Target, a DUF721 domain-containing protein from Bacteroidia: MRKRNTESIGEVLRQFFEENQFFKRKFAESRAVTGWSKLLGSMISSYTTNIYLRNGVLYVSLSSSVLRSELMMAKDKLIAKLNEHAGMPVVNDIVFR

Starting antibody Fv: VH: QVQLQQSGPELVRPGASVKMSCKASGYSDDQYGSHWVKQRPGQALEWIGMIIMEIGMVTLNQKFRGKATLNVDKSSNTAYMQLSSLTSEDSAVYYCAREGDDNEYWGQGTTLTVSS VL: DIQMTQSPASLSASVGETVTITCRASENIGSSLTWYQQKQGKSPQLLVYNANNLVEGVPSRFSGSGSGTQFSLKINSLQPEDFGGYFCQHIFDPPFTFGGGTKLEVK

Computed backbone of the complex, before any changes:
Amino acid sequence: MRKRNTESIGEVLRQFFEENQFFKRKFAESRAVTGWSKLLGSMISSYTTNIYLRNGVLYVSLSSSVLRSELMMAKDKLIAKLNEHAGMPVVNDIVFR
Amino acid sequence: QVQLQQSGPELVRPGASVKMSCKASGYSDDQYGSHWVKQRPGQALEWIGMIIMEIGMVTLNQKFRGKATLNVDKSSNTAYMQLSSLTSEDSAVYYCAREGDDNEYWGQGTTLTVSS
Amino acid sequence: DIQMTQSPASLSASVGETVTITCRASENIGSSLTWYQQKQGKSPQLLVYNANNLVEGVPSRFSGSGSGTQFSLKINSLQPEDFGGYFCQHIFDPPFTFGGGTKLEVK
Repeated sequence: MRKRNTESIGEVLRQFFEENQFFKRKFAESRAVTGWSKLLGSMISSYTTNIYLRNGVLYVSLSSSVLRSELMMAKDKLIAKLNEHAGMPVVNDIVFR
Repeated sequence: QVQLQQSGPELVRPGASVKMSCKASGYSDDQYGSHWVKQRPGQALEWIGMIIMEIGMVTLNQKFRGKATLNVDKSSNTAYMQLSSLTSEDSAVYYCAREGDDNEYWGQGTTLTVSS
Repeated sequence: DIQMTQSPASLSASVGETVTITCRASENIGSSLTWYQQKQGKSPQLLVYNANNLVEGVPSRFSGSGSGTQFSLKINSLQPEDFGGYFCQHIFDPPFTFGGGTKLEVK
């Protein structure tokens, strides 16, 4: 449905491009979160009690203190792999709880 | 269907090192943790450690620090374990196991005999 | 490290009997306990995960129960193929230690 016919062609193209980038980012963010289990498997996922992405930070709660510590030391590699899986850089940091 | 093929039996002298392999076959991209387990004759299983195939993260039982080294080659879907400074206490069957989405796969075992 | 104490170490029973094997964890592991069967000369086979979930294809005469520190594997109406070794393992926090095992032998 068109708004009023006062919109320029430039405005319509800009709105389309901005909406497309928004959806691309939302899909990439979703893939980054699902990438946790895809990269680490069902066993590590079974220790993950909560996981979400907010403002470029992935928050992960783990019930195993040893695995939390090991994963924390692997943070940089995890970020790289999660962004590779996501298809764009949506994870800037991981916070382990 | 995933199958794990382990390398063949090894007979080695004390003080040597040995490298065992565990190759997964079958079409699947959802294999994740590779575990190694030791079993001496008539004894319980001992968990040696695991390595996450995709990121190379190793979690090792402290009992095996300095003894066991875990590695992976993702391109060949193969996990490796090296045992160093071998003694008769290292004589055992060594199993690899691979964690999947809904399953757990075990290799046939590799027999290591350390003999003077 | 979490210690797993499995009992009995050996058990003699007849076909058709019901047997129970127990594992005790040295600390609370929730439900993070697996049971394996190991036939002589073979690799272990997973029977039960998460304390009470039977692996697909495992006969329903097998059942796992327990949580926290006390766990049991029950085998109703033993069949000839049920004789062999049984092990528990916790997967709560590394190292993932095994129980000492139970040899189930025909009487």

The site is mostly helical. One stretch, K38 to Y47, presents L39, L40, M43 and I44, with G41 in a loop. Another runs from the loop residue S64 through S65, V66 and L67 to E70 and L71, and K77, L78 and K81 complete the surface. Antibody residues carry H: for the heavy chain or L: for the light chain, and target residues have no prefix. Numbering is sequential along each chain and follows no antibody scheme.

Every structure and binding effect described here is computed, not measured. Each mutant is made from the baseline, the best design so far, and compared with it.

With L:D93F, the modelled interface deteriorates sharply. The aspartate in CDR-L3 hydrogen-bonds to S64, S65 and the backbone of V66, and packs against S64 and V66. The mutant cannot be placed reliably on the target. A bulky ring with no hydrogen-bonding groups is probably a poor match for this serine-lined spot.

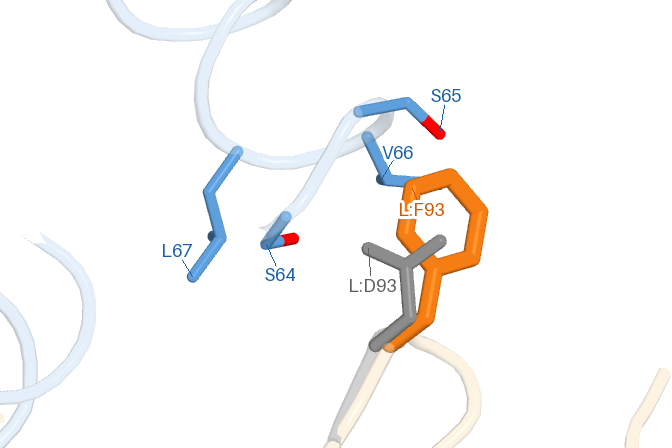
L:D93F near S64, S65, V66 and L67, with the mutant laid onto the earlier pose, the old side chain gray, the new one orange and target residues blue. Dashes in these pictures mark polar contacts in a single prediction; some don't hold up in repeat predictions, and the text doesn't count them.

H:G33T is expected to be a much stronger binder and becomes the baseline. The glycine in CDR-H1 has no consistent contact with the target, and the threonine only grazes M43. So light a touch hardly explains the gain, though a β-branched residue may also steady the loop.

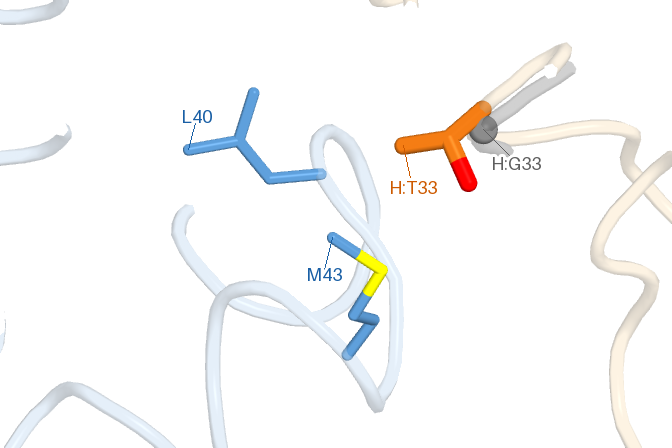
H:G33T beside L40 and M43.

Combining H:Y32D with L:F96K makes the modelled interface far worse. The tyrosine lies against L39, L40 and G41, whereas the aspartate merely brushes K38, L39 and G41. In CDR-L3, the phenylalanine packs on M43, but the lysine scarcely reaches M43 and Y47. Several neighbouring contacts shift, and H:H35 also lets go of M43. Both substitutions put a charge where an aromatic ring met nonpolar surface, and either could be responsible.

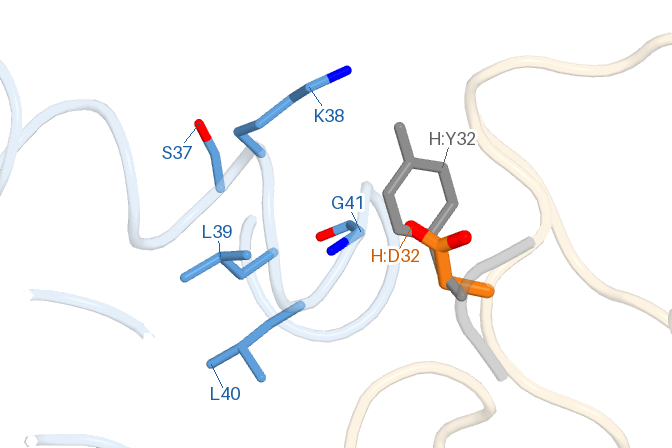
H:Y32D with K38, L39, L40 and G41.

H:Y32P is expected to be a weaker binder. Proline keeps the packing on L40 and G41 but loses L39. Like aspartate, it is much shorter than tyrosine, which suggests that reach across this patch matters.

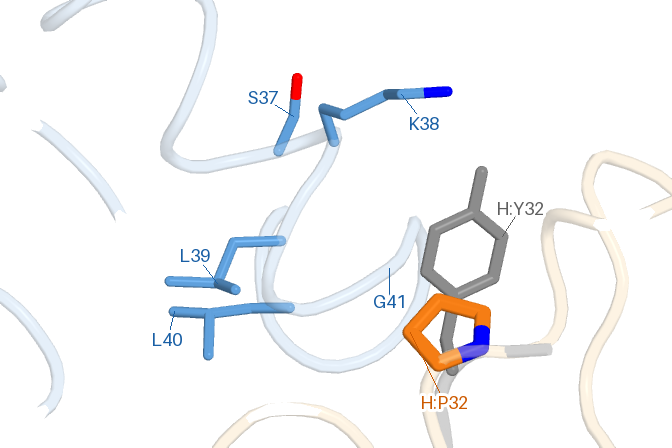
H:Y32P with L39, L40 and G41.

For the pair H:E54P and L:P94G, the modelled interface deteriorates severely. In the baseline, the CDR-H2 glutamate packs on L39 and K81 and forms a salt bridge with that lysine, while the CDR-L3 proline rests on V66 and L67. No dependable pose emerges for the mutant. One loop loses a charge and is constrained, the other loses a ring and is loosened, and the effects cannot be separated.

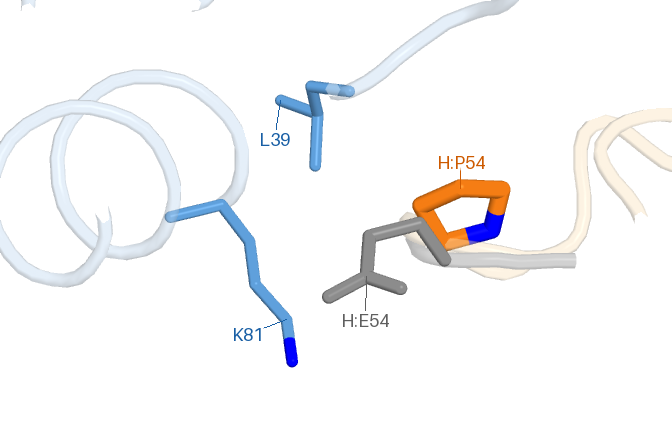
H:E54P next to L39 and K81.

L:I91V gives what is expected to be a weaker binder. Isoleucine and valine make the same hydrogen bond to Y47 through their backbone, so the contacts leave the decline unexplained.

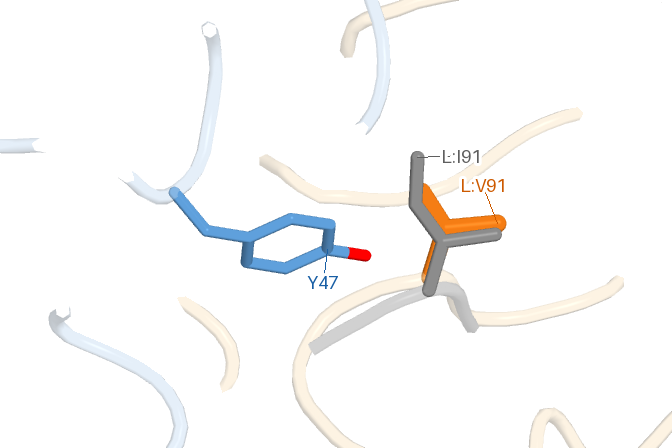
L:I91V next to Y47.

When H:I52V and H:E99L are made together, the modelled interface improves, and both are carried forward. In CDR-H2, valine keeps the isoleucine's contact with L40 but not with I44. In CDR-H3, leucine still packs on M43 but gives up the glutamate's hydrogen bonds to S42 and to the backbone of S42 and M43. Nearby, H:I55 gains L39 and H:M50 loses M43. Removing a charge from beside a methionine could outweigh the lost bonds, but neither substitution can be credited alone.

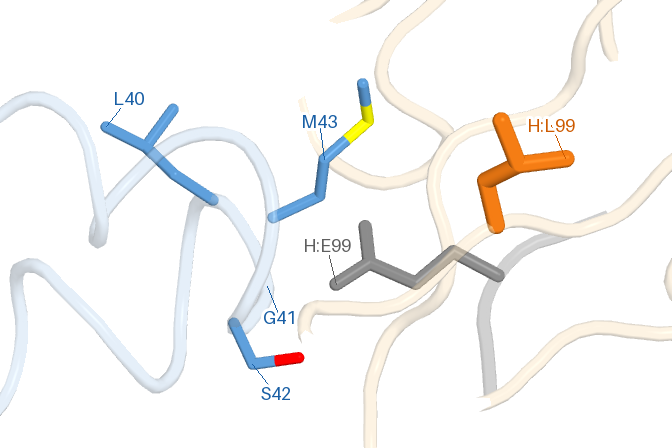
H:E99L among L40, G41, S42 and M43.

The modelled interface deteriorates with H:E54Q. Glutamine is about the size of glutamate and still packs on L39, but it cannot form the salt bridge with K81. H:I55 also loses its packing on K77 and L78, and new contacts from other residues to S42 and M43 do not compensate. The charge pair probably helps hold CDR-H2 against this helix.

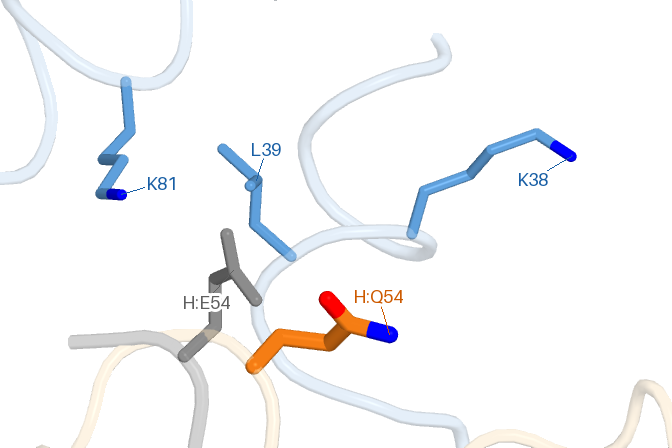
H:E54Q with K38, L39 and K81.

H:T59K is expected to be a far weaker binder. The CDR-H2 threonine packs on E70, and the lysine keeps that contact, reaches V66 and adds a salt bridge with E70. However, the bridge between H:E54 and K81 disappears, as does the packing of H:I55 on L39. Accommodating the long side chain may displace the loop, so that an attractive local pairing costs more than it earns.

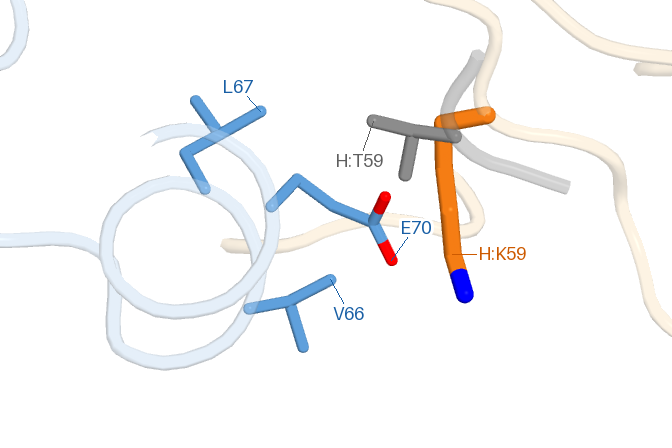
H:T59K with V66, L67 and E70.

L:F96Q brings a large deterioration in the modelled interface. The ring's packing on M43 gives way to faint contact with M43 and Y47, as it did with lysine. The loss comes even though H:M50 regains M43 and H:Y32 picks up K38. This single substitution suggests that the methionine needs a broad nonpolar face, which flexible polar side chains do not supply.

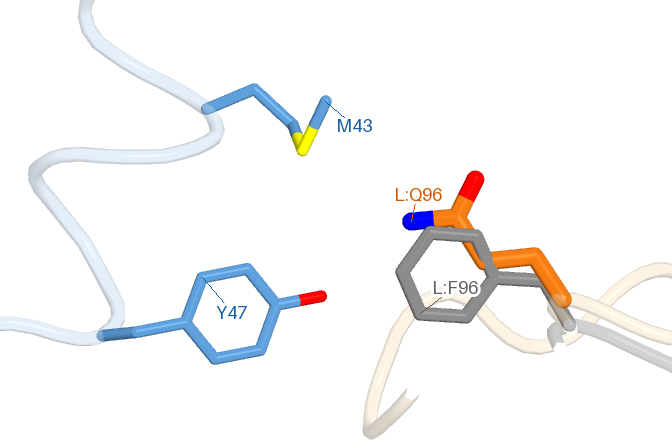
L:F96Q facing M43 and Y47.

The double mutant with H:I55L and H:L99Q is expected to be a weaker binder. In place of isoleucine, leucine retains the packing on L39, K77 and L78 and the backbone hydrogen bond to K77. Glutamine still lies on M43, and H:E54 adds packing on K81. These contacts do not account for the result. Altered branching at H:55 or renewed polarity beside M43 could be the cause.

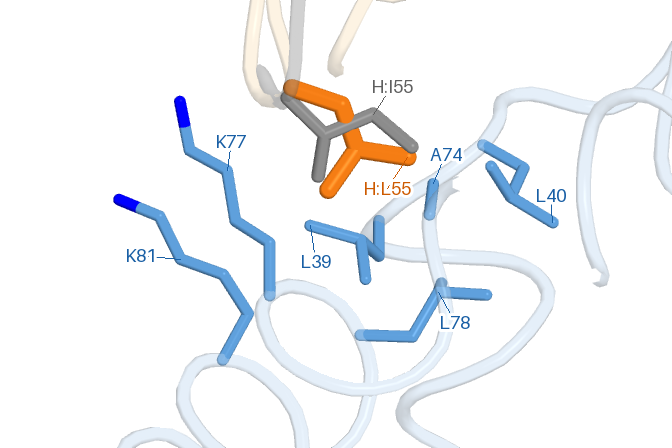
H:I55L among L39, L40, K77, L78 and K81.

With H:T59R, the modelled interface again deteriorates greatly. The threonine's contact with E70 has no clear counterpart, because the mutant's position on the target is uncertain. Arginine and lysine together suggest that this position does not tolerate a long cationic side chain, despite the acid nearby.

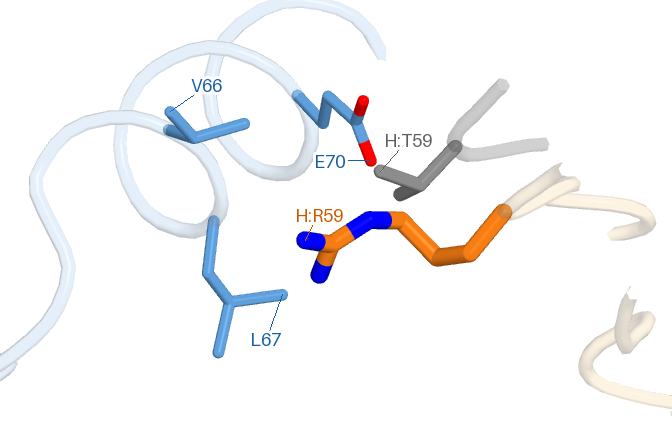
H:T59R near V66, L67 and E70.

L:P94L is expected to be a much weaker binder. Leucine covers V66 and L67 just as proline does, but the adjacent L:D93 loses its packing on V66. Proline may serve to fix the shape of CDR-L3, a role that neither leucine nor the earlier glycine could fill.

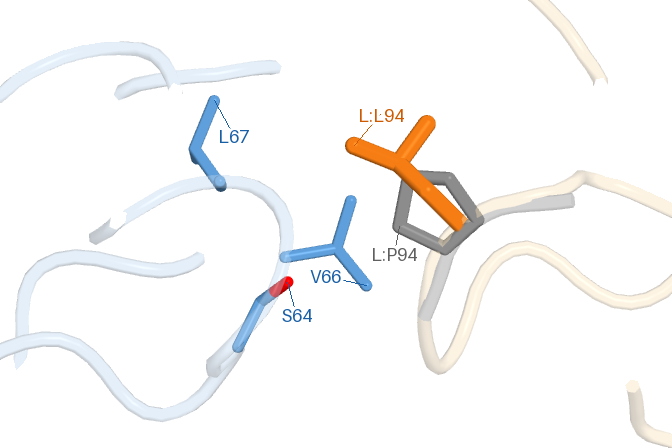
L:P94L with S64, V66 and L67.

Substituting H:D30P causes the modelled interface to deteriorate. In this baseline, the CDR-H1 aspartate hydrogen-bonds to both the side chain and the backbone of S42. Proline makes no lasting contact, and new packing of H:Q31 on K38 does not offset the loss. The carboxylate appears to tether the loop to S42.

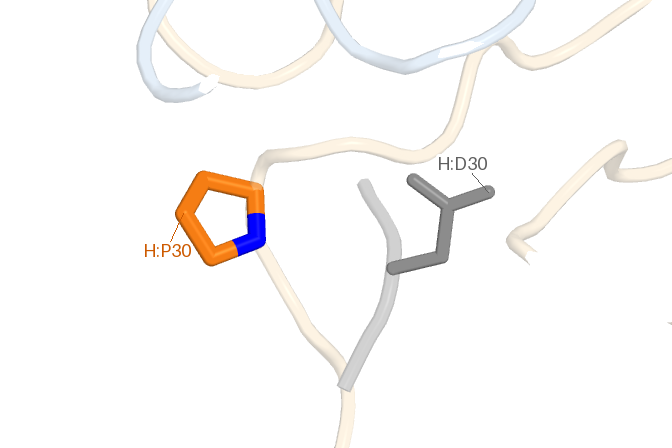
H:D30P, with the old binder laid onto the new pose and no target residue close enough to be drawn.

H:D30N together with H:E54V is expected to yield a weaker binder. Asparagine, though polar, does not maintain the aspartate's bonds to S42. Valine keeps the glutamate's packing on L39 but forfeits the salt bridge with K81. Meanwhile H:V52 gains I44 and H:I55 loses L39. The share of each substitution is unknown, but the result agrees with the single mutants in favoring acids at both positions.

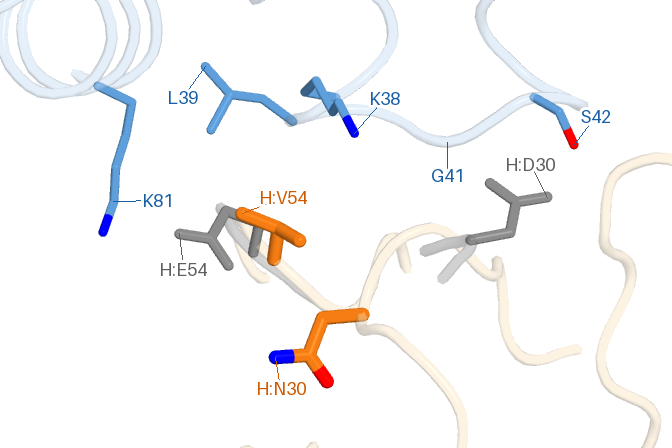
H:D30N and H:E54V with K38, L39, G41, S42 and K81.

The modelled interface deteriorates steeply with L:D93G. Here the aspartate hydrogen-bonds to S64 and packs on S64 and V66, while glycine only skims Y47 and S64. H:I55 also slips off L39. Having no side chain seems to suit this position as poorly as having a large hydrophobic one.

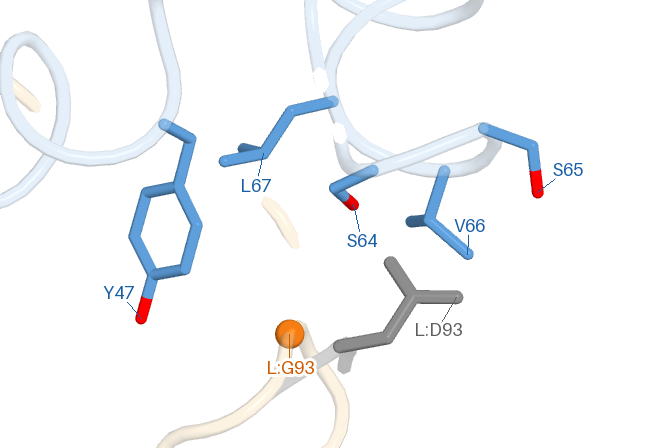
L:D93G with Y47, S64, S65 and V66.

L:D93N is expected to be a stronger binder and becomes the baseline. Asparagine keeps the bond to S64 and the packing on S64 and V66, and adds hydrogen bonds to S65 and to the backbone of S65 and V66. H:V52 also picks up I44. The amide preserves the aspartate's size but can donate as well as accept hydrogen bonds, which plausibly suits a cluster of hydroxyl and backbone groups.

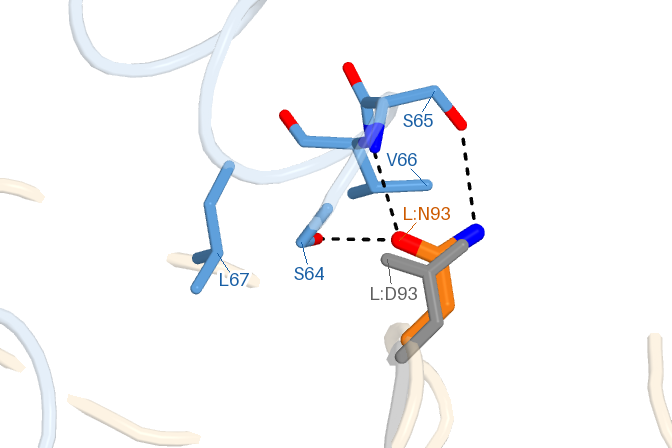
L:D93N with S64, S65, V66 and L67.

The best design overall carries H:G33T, H:I52V, H:E99L and L:D93N. Its interface is predicted with confidence, and it is expected to be a far stronger binder than the starting antibody.

Final design: VH: QVQLQQSGPELVRPGASVKMSCKASGYSDDQYTSHWVKQRPGQALEWIGMIVMEIGMVTLNQKFRGKATLNVDKSSNTAYMQLSSLTSEDSAVYYCARLGDDNEYWGQGTTLTVSS VL: DIQMTQSPASLSASVGETVTITCRASENIGSSLTWYQQKQGKSPQLLVYNANNLVEGVPSRFSGSGSGTQFSLKINSLQPEDFGGYFCQHIFNPPFTFGGGTKLEVK

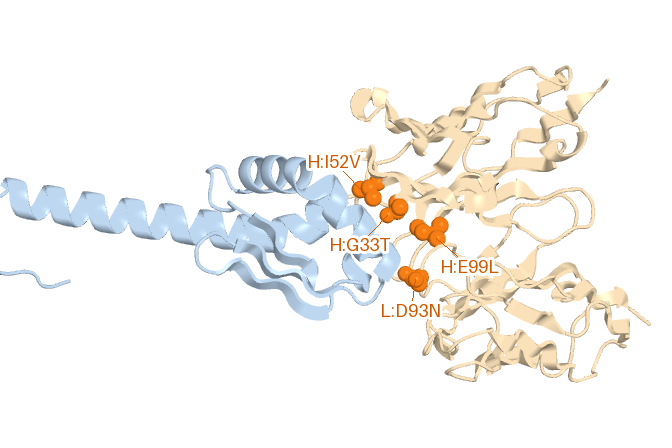
The whole final complex, with the target pale blue, the binder pale orange and the side chains that differ from the start as orange spheres.

The predictions favor a binder that covers this target's nonpolar surface closely. M43 is met by the ring of L:F96, by H:H35 and by H:L99, although the leucine's benefit is seen only together with H:V52. That valine, H:M50 and H:T33 cover I44, and threonine is strongly preferred to glycine at H:33. H:I55 lies on L40, K77 and L78, H:M57 on E70 and L71, and the rigid L:P94 on V66 and L67. Tyrosine at H:32 and isoleucine at L:91 are best retained.

Around this packing, the predictions favor three polar anchors: an aspartate at H:30 for S42, a glutamate at H:54 for K81, and a compact hydrogen-bonding side chain at L:93, preferably asparagine, for S64 to V66. They disfavor polar replacements for L:F96, a bulky ring or glycine at L:93, loss of the proline at L:94, and long basic residues at H:59, even one that pairs with E70.